The target is small ribosomal subunit protein uS17 from the Patescibacteria group.

Target sequence: MTTEQAKKRKLIGTVVSDKMQKTRVVLVARLKKHPKYLKYYKASTKLKAHDEDNAYHTGDVVTIEETRPLSKEKRWKIIGKVEKNDAKRHPEQSEGSQQADNKQ

Starting nanobody, numbered sequentially along the chain: QVQLVESGGGLVQAGGSLRLSCAASGISFDRLSMAWYRQDPGKQRALVARIFIDGVTYYDDSVKGRFTISRDNAKNTVHLQMNSLKPEDTAVYYCNALDYIDQRLYWGQGTQVTVSS

In silico complex, binder last:
């Protein structure tokens, strides 16, 4: 049984640079609790995240997870894309990235 | 049910302008990050611009200075003002929403933009 407080932090961001090997620059906004809605902005910040297979590219919306420092600047890794359009069906317009379609 | 409906596409001469609009319904607009992507035939969708709920924006280098993304929270719409259009901007443009609460992406059906030289 794994409790939530043992889990590493996760953030959602947009890949804004894919030019480095095994590293992506991800633009994230920190969530700051707002009385009306979850909103934040004070910290739109760029983070370097590890991408072992160079699989993520500029424009991808990804989840990154906090990890041990892989280098002085790299403390995050990408663990997946955010690709759902609707829980019932796969997105019809994502032709080149519908990996859920074919599997194996 | 969430819907994103694009409008404003069409045919325009190089150097001209178009304004794309996307109306969102079925979801709380004030928790969405909104974006425009475009797709050339045979390629994956590429991010053109994104605007966050707090108004911070990101633009692809190929469109900086020519395109402006904006949002009208009162009308639940996002816009892309496209100026100084080039034939290379010809593509299907898709509205995209990222819902920060349920962590889902939503896509519109796309609107064609054709820039003739």
């Amino acid at each position: 049984m794994t409790t939530e407080q043992a889990k590493k932090r996760k953030l959602i961001g947009t890949v804004v640079s894919d030019k480095m090997q095994k590293t992506r620059v991800v633009l994230v906004a920190r969530l700051k609790k707002h009385p009306k809605y979850l909103k934040y902005y004070k910290a739109s910040t760029k983070l370097k995240a590890h991408d072992e297979d160079n699989a993520y590219h500029t424009g991808d919306v990804v989840t990154i997870e906090e990890t041990r420092p892989l280098s002085k600047e790299k403390r995050w890794k990408i663990i997946g894309k955010v690709e759902k359009n609707d829980a019932k069906r796969h997105p019809e317009q994502s032709e080149g990235s519908q990996q859920a379609d074919n599997k194996q | 049910q969430v819907q994103l409906v694009e409008s404003g596409g069409g045919l325009v001469q190089a150097g001209g302008s178009l304004r794309l609009s996307c109306a969102a319904s079925g979801i709380s607009f004030d928790r969405l990050s909104m974006a425009w992507y475009r797709q050339d035939p045979g390629k994956q969708r590429a991010l053109v611009a994104r605007i966050f709920i707090d108004g911070v924006t990101y633009y692809d280098d190929s469109v900086k200075g020519r395109f402006t993304i904006s949002r009208d929270n009162a009308k639940n719409t996002v816009h892309l003002q496209m100026n100084s259009l080039k034939p290379e901007d010809t593509a299907v443009y898709y509205c995209n929403a990222l819902d920060y609460i349920d962590q889902r992406l939503y896509w519109g059906q796309g609107t064609q933009v054709t820039v003739s030289s």

Every structure here, and every gain, loss or lack of change in binding, is computed rather than measured.

## Round 1: positions 98 and 103

The binder's CDR3 takes valine in place of Leu98 and tyrosine in place of Gln103. Both original residues touch target Ile12, and Leu98 also meets target Val61. Predicted binding is essentially unchanged, so the starting design remains the parent sequence. Val98 keeps both partners, and Tyr103 adds target Lys10 and Leu11, including a backbone hydrogen bond. The binder shifts and its Tyr100 leaves target Leu31, perhaps cancelling the gain.

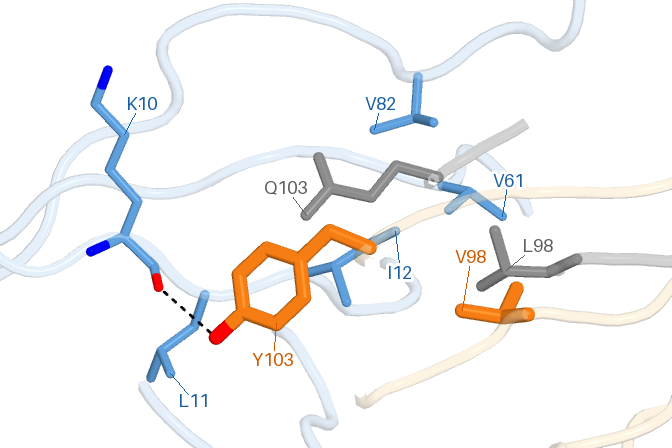
Tyr103 and Val98 near target Lys10, Ile12 and Val61, with old side chains gray, new ones orange and target residues blue. Each close-up shows one of several predicted models, with close polar atoms joined by dashes; the text goes by what most predictions agree on, which may be fewer bonds.

## Round 2: positions 101, 104 and 105

Valine goes in place of Ile101, which has no steady partner, and aspartate in place of both Arg104, beside target Ala87, and Leu105, against target Val61 and Val82. Predicted affinity decreases sharply. No reliable pose emerges, though putting a charge against two valines is plausibly costly.

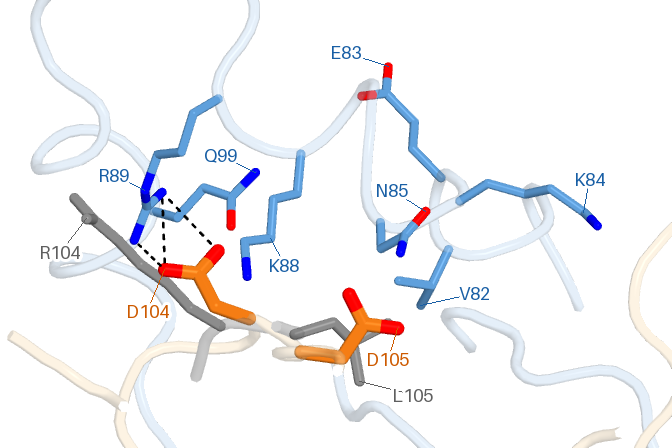
Asp104 and Asp105 with target Val82, Lys84 and Asn85.

## Round 3: positions 53, 58 and 106

This round puts methionine in place of Ile53, phenylalanine in place of Tyr58 and tryptophan in place of Tyr106. Ile53 has no lasting contact, while the tyrosines touch target Val16 and Asn85, respectively. Predicted binding is improved, and all three substitutions carry forward.

Met53 reaches target Ala29 and Lys42, Phe58 keeps Val16, and Trp106 meets Ala87. In the shifted pose, binder Asp54 hydrogen-bonds to the backbone of target Ser44. The longer, flexible methionine may help seat CDR2, but its contribution is not isolated.

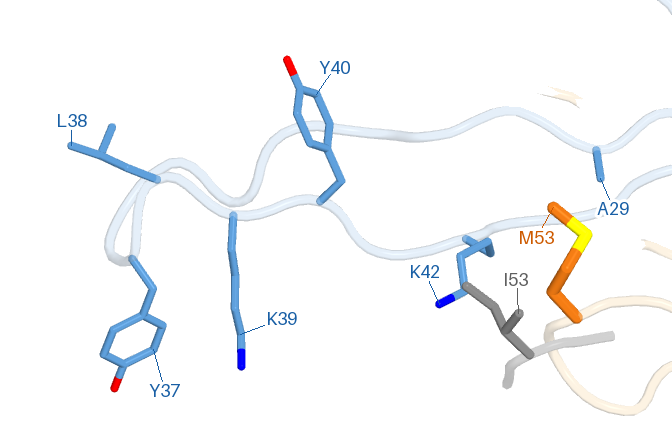
Methionine in place of Ile53, near target Ala29 and Lys42.

## Round 4: positions 50 and 58

Asparagine stands in place of Arg50, which hydrogen-bonds to target Thr14, and valine in place of Phe58, which rests on target Val16. The pair is predicted to destabilize the complex. Val58 retains its partner, but Asn50 only grazes Thr14, probably being too short for the bond. Binder Trp106 also loses target Ala87.

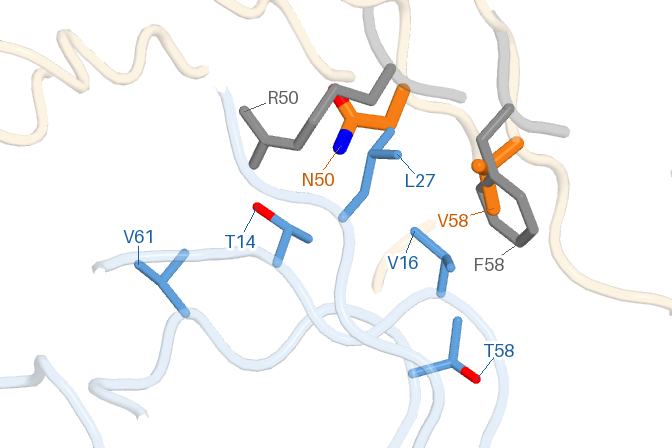
Asn50 and Val58 with target Thr14 and Val16.

## Round 5: positions 99, 100 and 105

The binder receives methionine in place of Asp99 and tryptophan in place of both Tyr100 and Leu105. On the target, Asp99 brushes Ile12, Tyr100 touches Ile12 and Ala29, and Leu105 meets Val61 and Val82. By the model, this variant is much less likely to bind. Met99 has no steady partner, Trp100 spreads over target Ala29 to Leu31 and Lys42, and Trp105 keeps both valines. These contacts do not explain the drop, although added bulk may force the accompanying shift in pose.

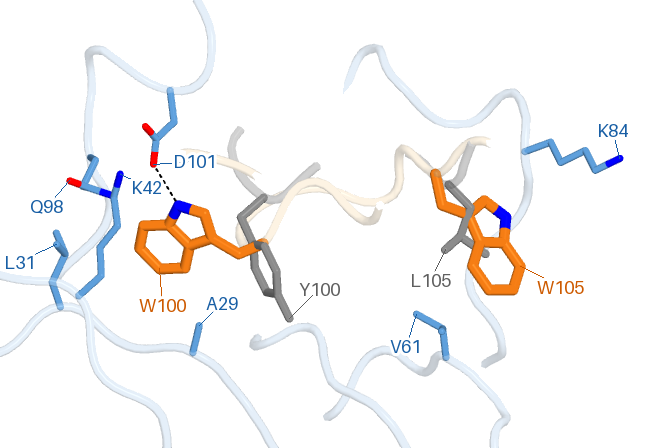
Trp100 and Trp105 near target Leu31 and Val61, with the old binder overlaid on the new pose.

## Round 6: positions 54, 98 and 104

Next come asparagine in place of Asp54, isoleucine in place of Leu98 and histidine in place of Arg104. Asp54 hydrogen-bonds to target Ser44, Leu98 touches target Ile12 and Val61, and Arg104 skims target Val82. Predicted binding is reduced. Ile98 keeps its partners and His104 has none. Asn54 touches target Lys42 and still bonds to Ser44, but no longer to its backbone, suggesting that a carboxylate suits this site better.

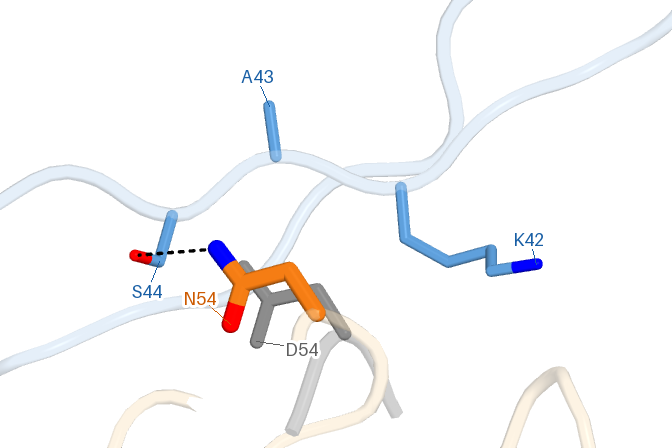
Asparagine in place of Asp54, beside target Lys42 to Ser44.

## Round 7: positions 103 and 106

Isoleucine goes in place of Gln103, which touches target Ile12, and tyrosine returns in place of Trp106, which touches target Ala87. Predicted affinity increases, and this becomes the parent sequence. Ile103 contacts both target Ile12 and Val82, whereas Tyr106 has no steady partner. A better hydrophobic match at 103 is the likely reason.

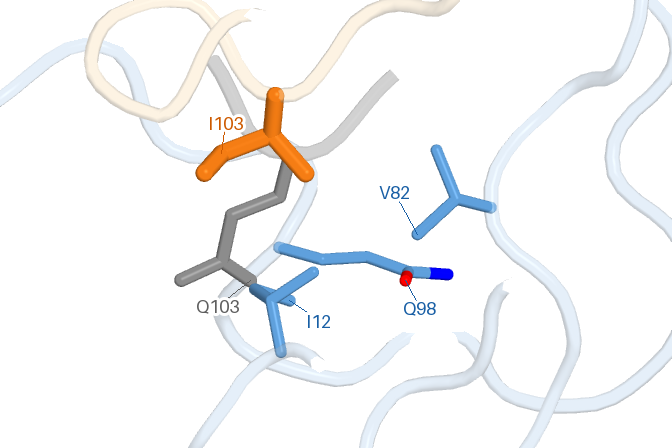
Isoleucine in place of Gln103, with target Ile12 and Val82.

## Round 8: positions 100 and 104

The substitutions are valine in place of Tyr100, which lies against target Ala29 and Leu31, and lysine in place of Arg104, now without a partner. The model finds binding less likely. Val100 scarcely reaches Ala29, and Lys104 only brushes target Asn85. Losing the ring's broad surface probably matters more.

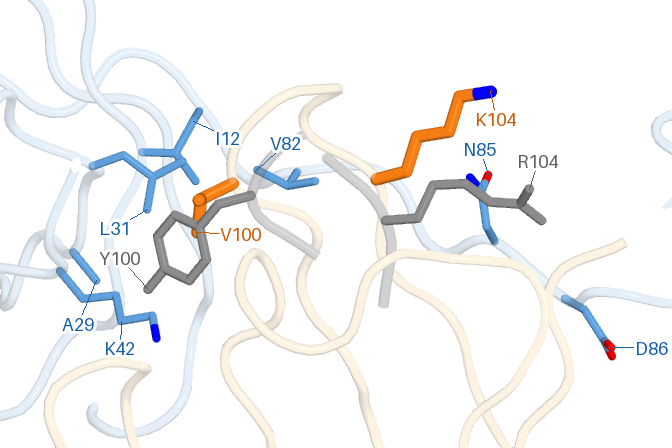
Val100 and Lys104 with target Ala29, Leu31 and Asn85.

## Round 9: positions 102 and 105

Glycine comes in place of Asp102, which has no stable contact, and phenylalanine in place of Leu105, which touches target Val61, Val82 and Lys84. Predicted binding is greatly reduced. Gly102 finds no partner, and Phe105 trades Lys84 for target Glu83 as the pose moves. The ring may fit poorly, or glycine may loosen the loop.

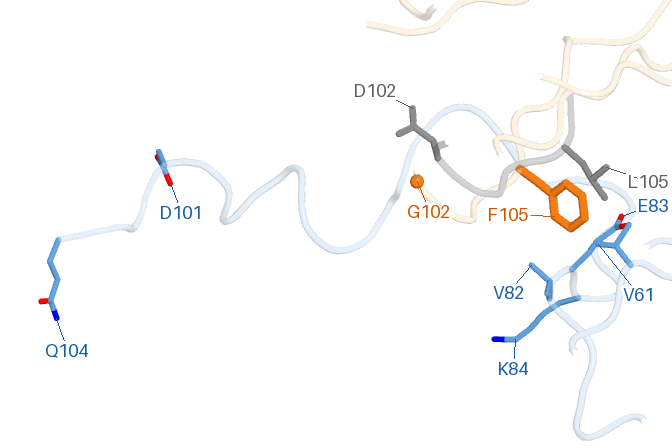
Gly102 and Phe105 with target Val61, Val82 and Glu83.

## Round 10: positions 50 and 101

Asparagine again appears in place of Arg50, the partner of target Thr14, now with phenylalanine in place of Ile101, which touches target Tyr40. Predicted affinity decreases. Phe101 settles on target Leu31, and Asn50 again misses the hydrogen bond, strengthening the inference that arginine's reach matters.

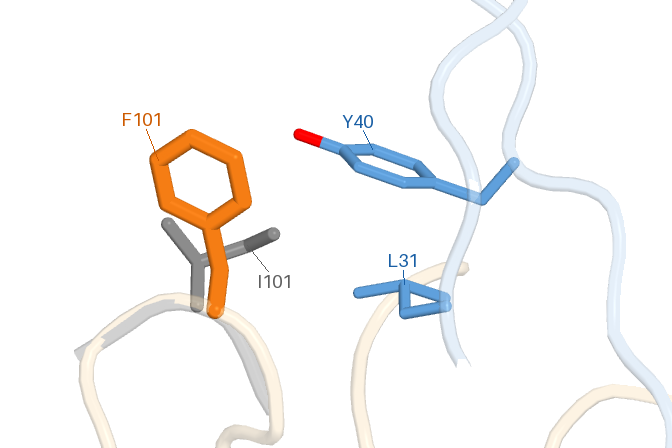
Phe101 with target Leu31 and Tyr40, the old binder overlaid on the new pose.

## Round 11: positions 102, 104 and 105

This variant has glutamine in place of Asp102, isoleucine in place of Arg104 and phenylalanine in place of Leu105. Of the old residues, only Leu105 holds the target, at Val61, Val82 and Lys84. Strong destabilization of the complex is predicted. Gln102 and Ile104 stay unengaged and Phe105 adds target Glu83, but binder Arg50 loses its hydrogen bond and binder Leu98 loses target Ile12. Bulk at 105 may disturb contacts elsewhere.

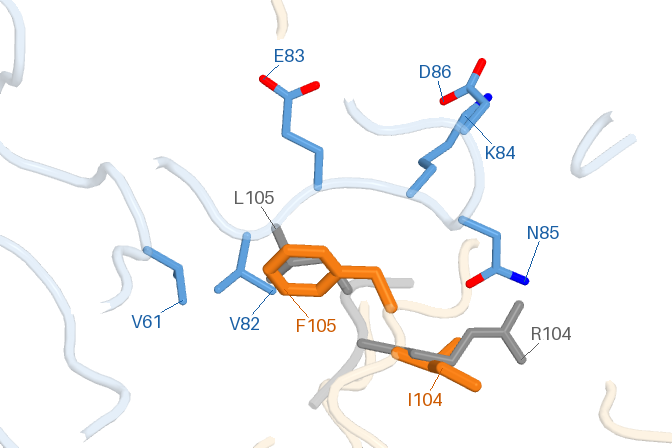
Ile104 and Phe105 near target Val61, Val82 and Lys84.

## Round 12: positions 52 and 106

Threonine goes in place of Phe52, which covers target Leu27 and Ala29, and proline in place of the unengaged Tyr106. Binding becomes far less likely, by the model, and the binder cannot be placed with confidence. Either lost aromatic packing or proline's backbone constraint could be responsible.

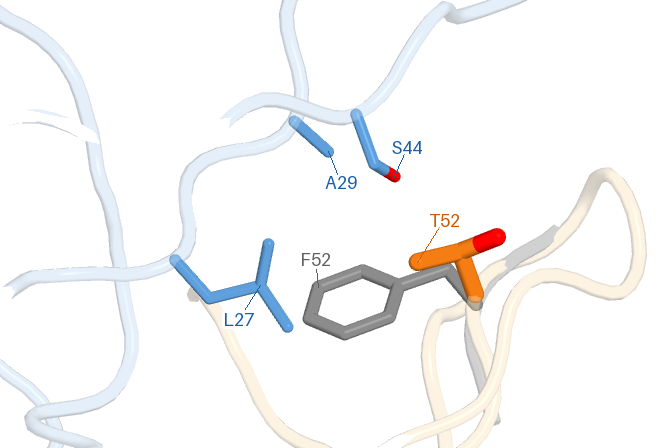
Thr52 overlaid on the earlier pose, near target Leu27 and Ala29.

## Round 13: positions 100 and 105

The binder takes phenylalanine in place of Tyr100, which touches target Ala29 and Leu31, and alanine in place of Leu105, which touches target Val61, Val82 and Lys84. The pair is predicted to stabilize the complex and enters the parent sequence.

Phe100 adds target Arg30 and Lys42, while Ala105 makes only glancing contacts. As the pose shifts, binder Phe52, Asp54 and Leu98 gain packing against target Val28, Ser44 and Gly13, respectively. Trimming a hydroxyl and a branched side chain may let the rest of the interface settle closer.

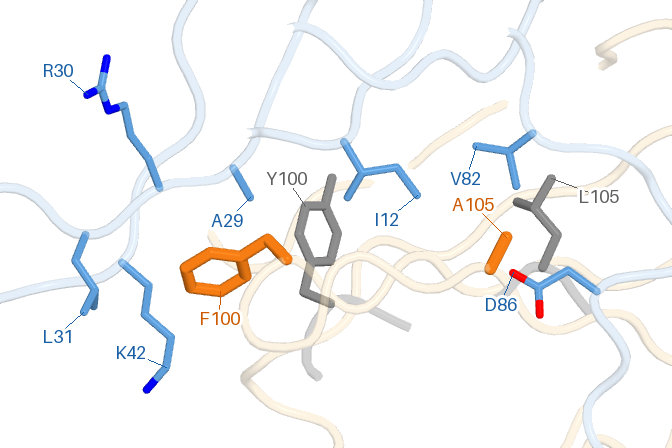
Phe100 and Ala105 with target Ala29, Leu31, Lys42 and Val82.

## Round 14: positions 56 and 100

Threonine stands in place of Val56, which touches target Ser44, and tyrosine in place of Phe100, which covers target Ala29 to Leu31 and Lys42. Predicted affinity decreases steeply. Thr56 hardly reaches Ser44, and Tyr100 touches only target Ile12 and Ala29. Binder Asp54 loses its hydrogen bonds, and binder Asp30 its salt bridge to target Lys42. Either new hydroxyl might unsettle this region.

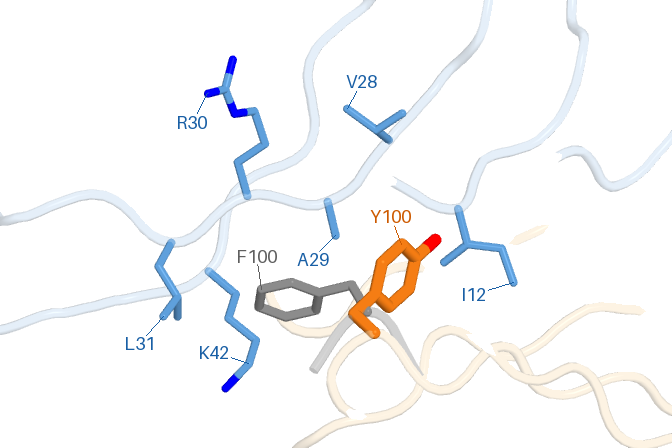
Tyrosine in place of Phe100, with target Ile12, Ala29 and Lys42.

## Round 15: positions 98 and 100

This round puts threonine in place of Leu98, which meets target Gly13 and Val61, and asparagine in place of Phe100, on the patch around target Leu31. Predicted binding is much reduced. Thr98 moves to target Ile12, and Asn100 hydrogen-bonds to the backbone of target Ile12 and Ala29. Those bonds apparently cannot repay the lost hydrophobic packing.

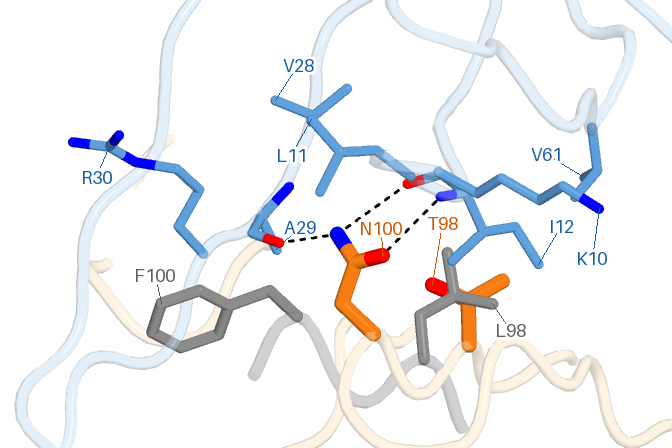
Thr98 and Asn100 near target Ile12, Ala29 and Val61.

## Round 16: positions 31, 54 and 58

Glutamate comes in place of Arg31, tyrosine in place of Asp54 and isoleucine in place of Phe58. Arg31 has no steady partner, Asp54 bonds to target Ser44, and Phe58 touches target Val16. The model rates binding far less likely and gives no dependable pose. Losing the aspartate's bonds is one plausible cause.

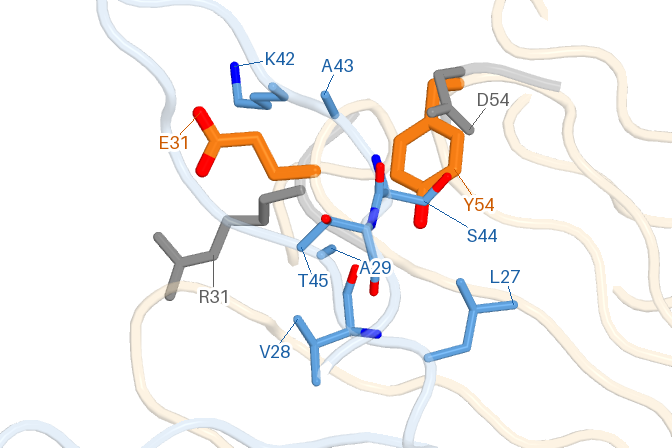
Glu31 and Tyr54 overlaid on the earlier pose, with target Lys42 and Ser44.

## Round 17: positions 33, 56 and 105

The variant carries aspartate in place of Ser33, threonine in place of Val56 and leucine in place of Ala105. Ser33 is unengaged, Val56 touches target Ser44, and Ala105 skims target Ile12, Val82 and Asp86. A large decrease in predicted affinity follows. Without a trustworthy pose, contacts cannot show why.

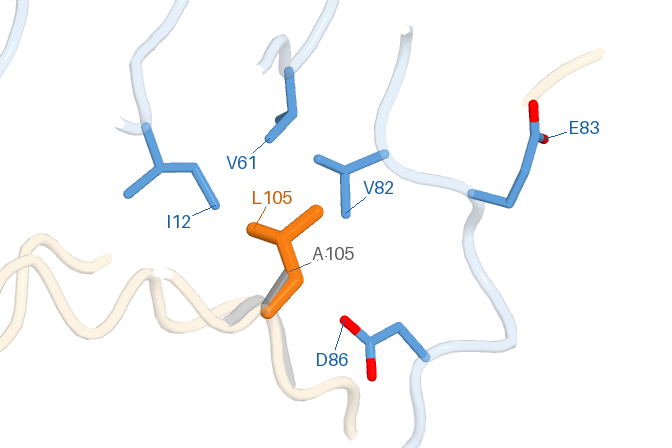
Leu105 overlaid on the earlier pose, near target Val61 and Val82.

## Round 18: positions 56 and 105

Threonine in place of Val56, beside target Ser44, and leucine in place of Ala105, near target Val82, now appear with binder Ser33 intact. They are predicted to destabilize the complex severely. Thr56 keeps Ser44 and Leu105 regains both target valines, but binder Asp30, Phe52 and Met53 lose target Lys42, Val28 and Ala29, respectively. Leucine may tilt the binder, though Thr56, present in every such loss involving position 56, is equally suspect.

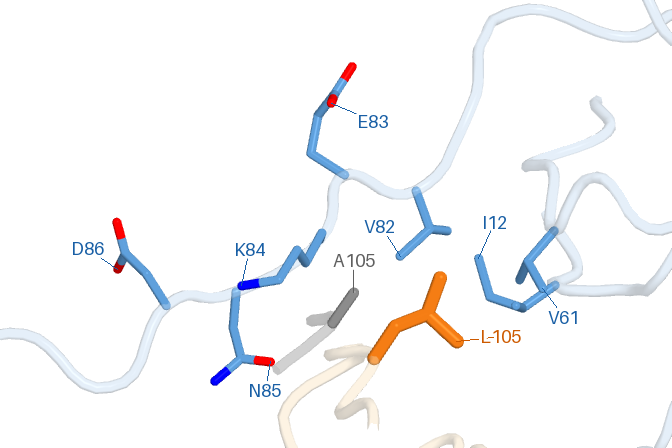
Leucine in place of Ala105, with target Val61 and Val82.

## What the predictions favor

The best design comes from round 13, with predicted binding greatly improved over the start and a moderately confident interface. Its net substitutions are Met53, Phe58, Phe100, Ile103 and Ala105.

Final sequence: QVQLVESGGGLVQAGGSLRLSCAASGISFDRLSMAWYRQDPGKQRALVARIFMDGVTFYDDSVKGRFTISRDNAKNTVHLQMNSLKPEDTAVYYCNALDFIDIRAYWGQGTQVTVSS

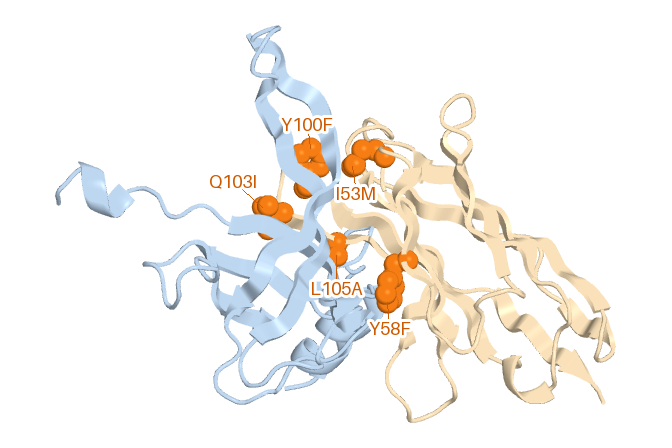
The final complex, with the target pale blue, the binder pale orange and substituted side chains as orange spheres.

The predictions favor hydrophobic coverage of the target's strands: binder phenylalanines at 52, 58 and 100 over target Leu27, Val16 and Leu31, respectively, supported by nonpolar Met53, Val56, Leu98 and Ile103. They also favor polar anchors from binder Arg50 to target Thr14, Asp54 to Ser44 and Asp30 to Lys42. Alongside Phe100, they prefer a small residue at 105.

They disfavor bulk or negative charge at binder position 105, small side chains at 100, threonine at 56 and disruption of the anchors. Because substitutions come in groups, each single-position preference remains an inference.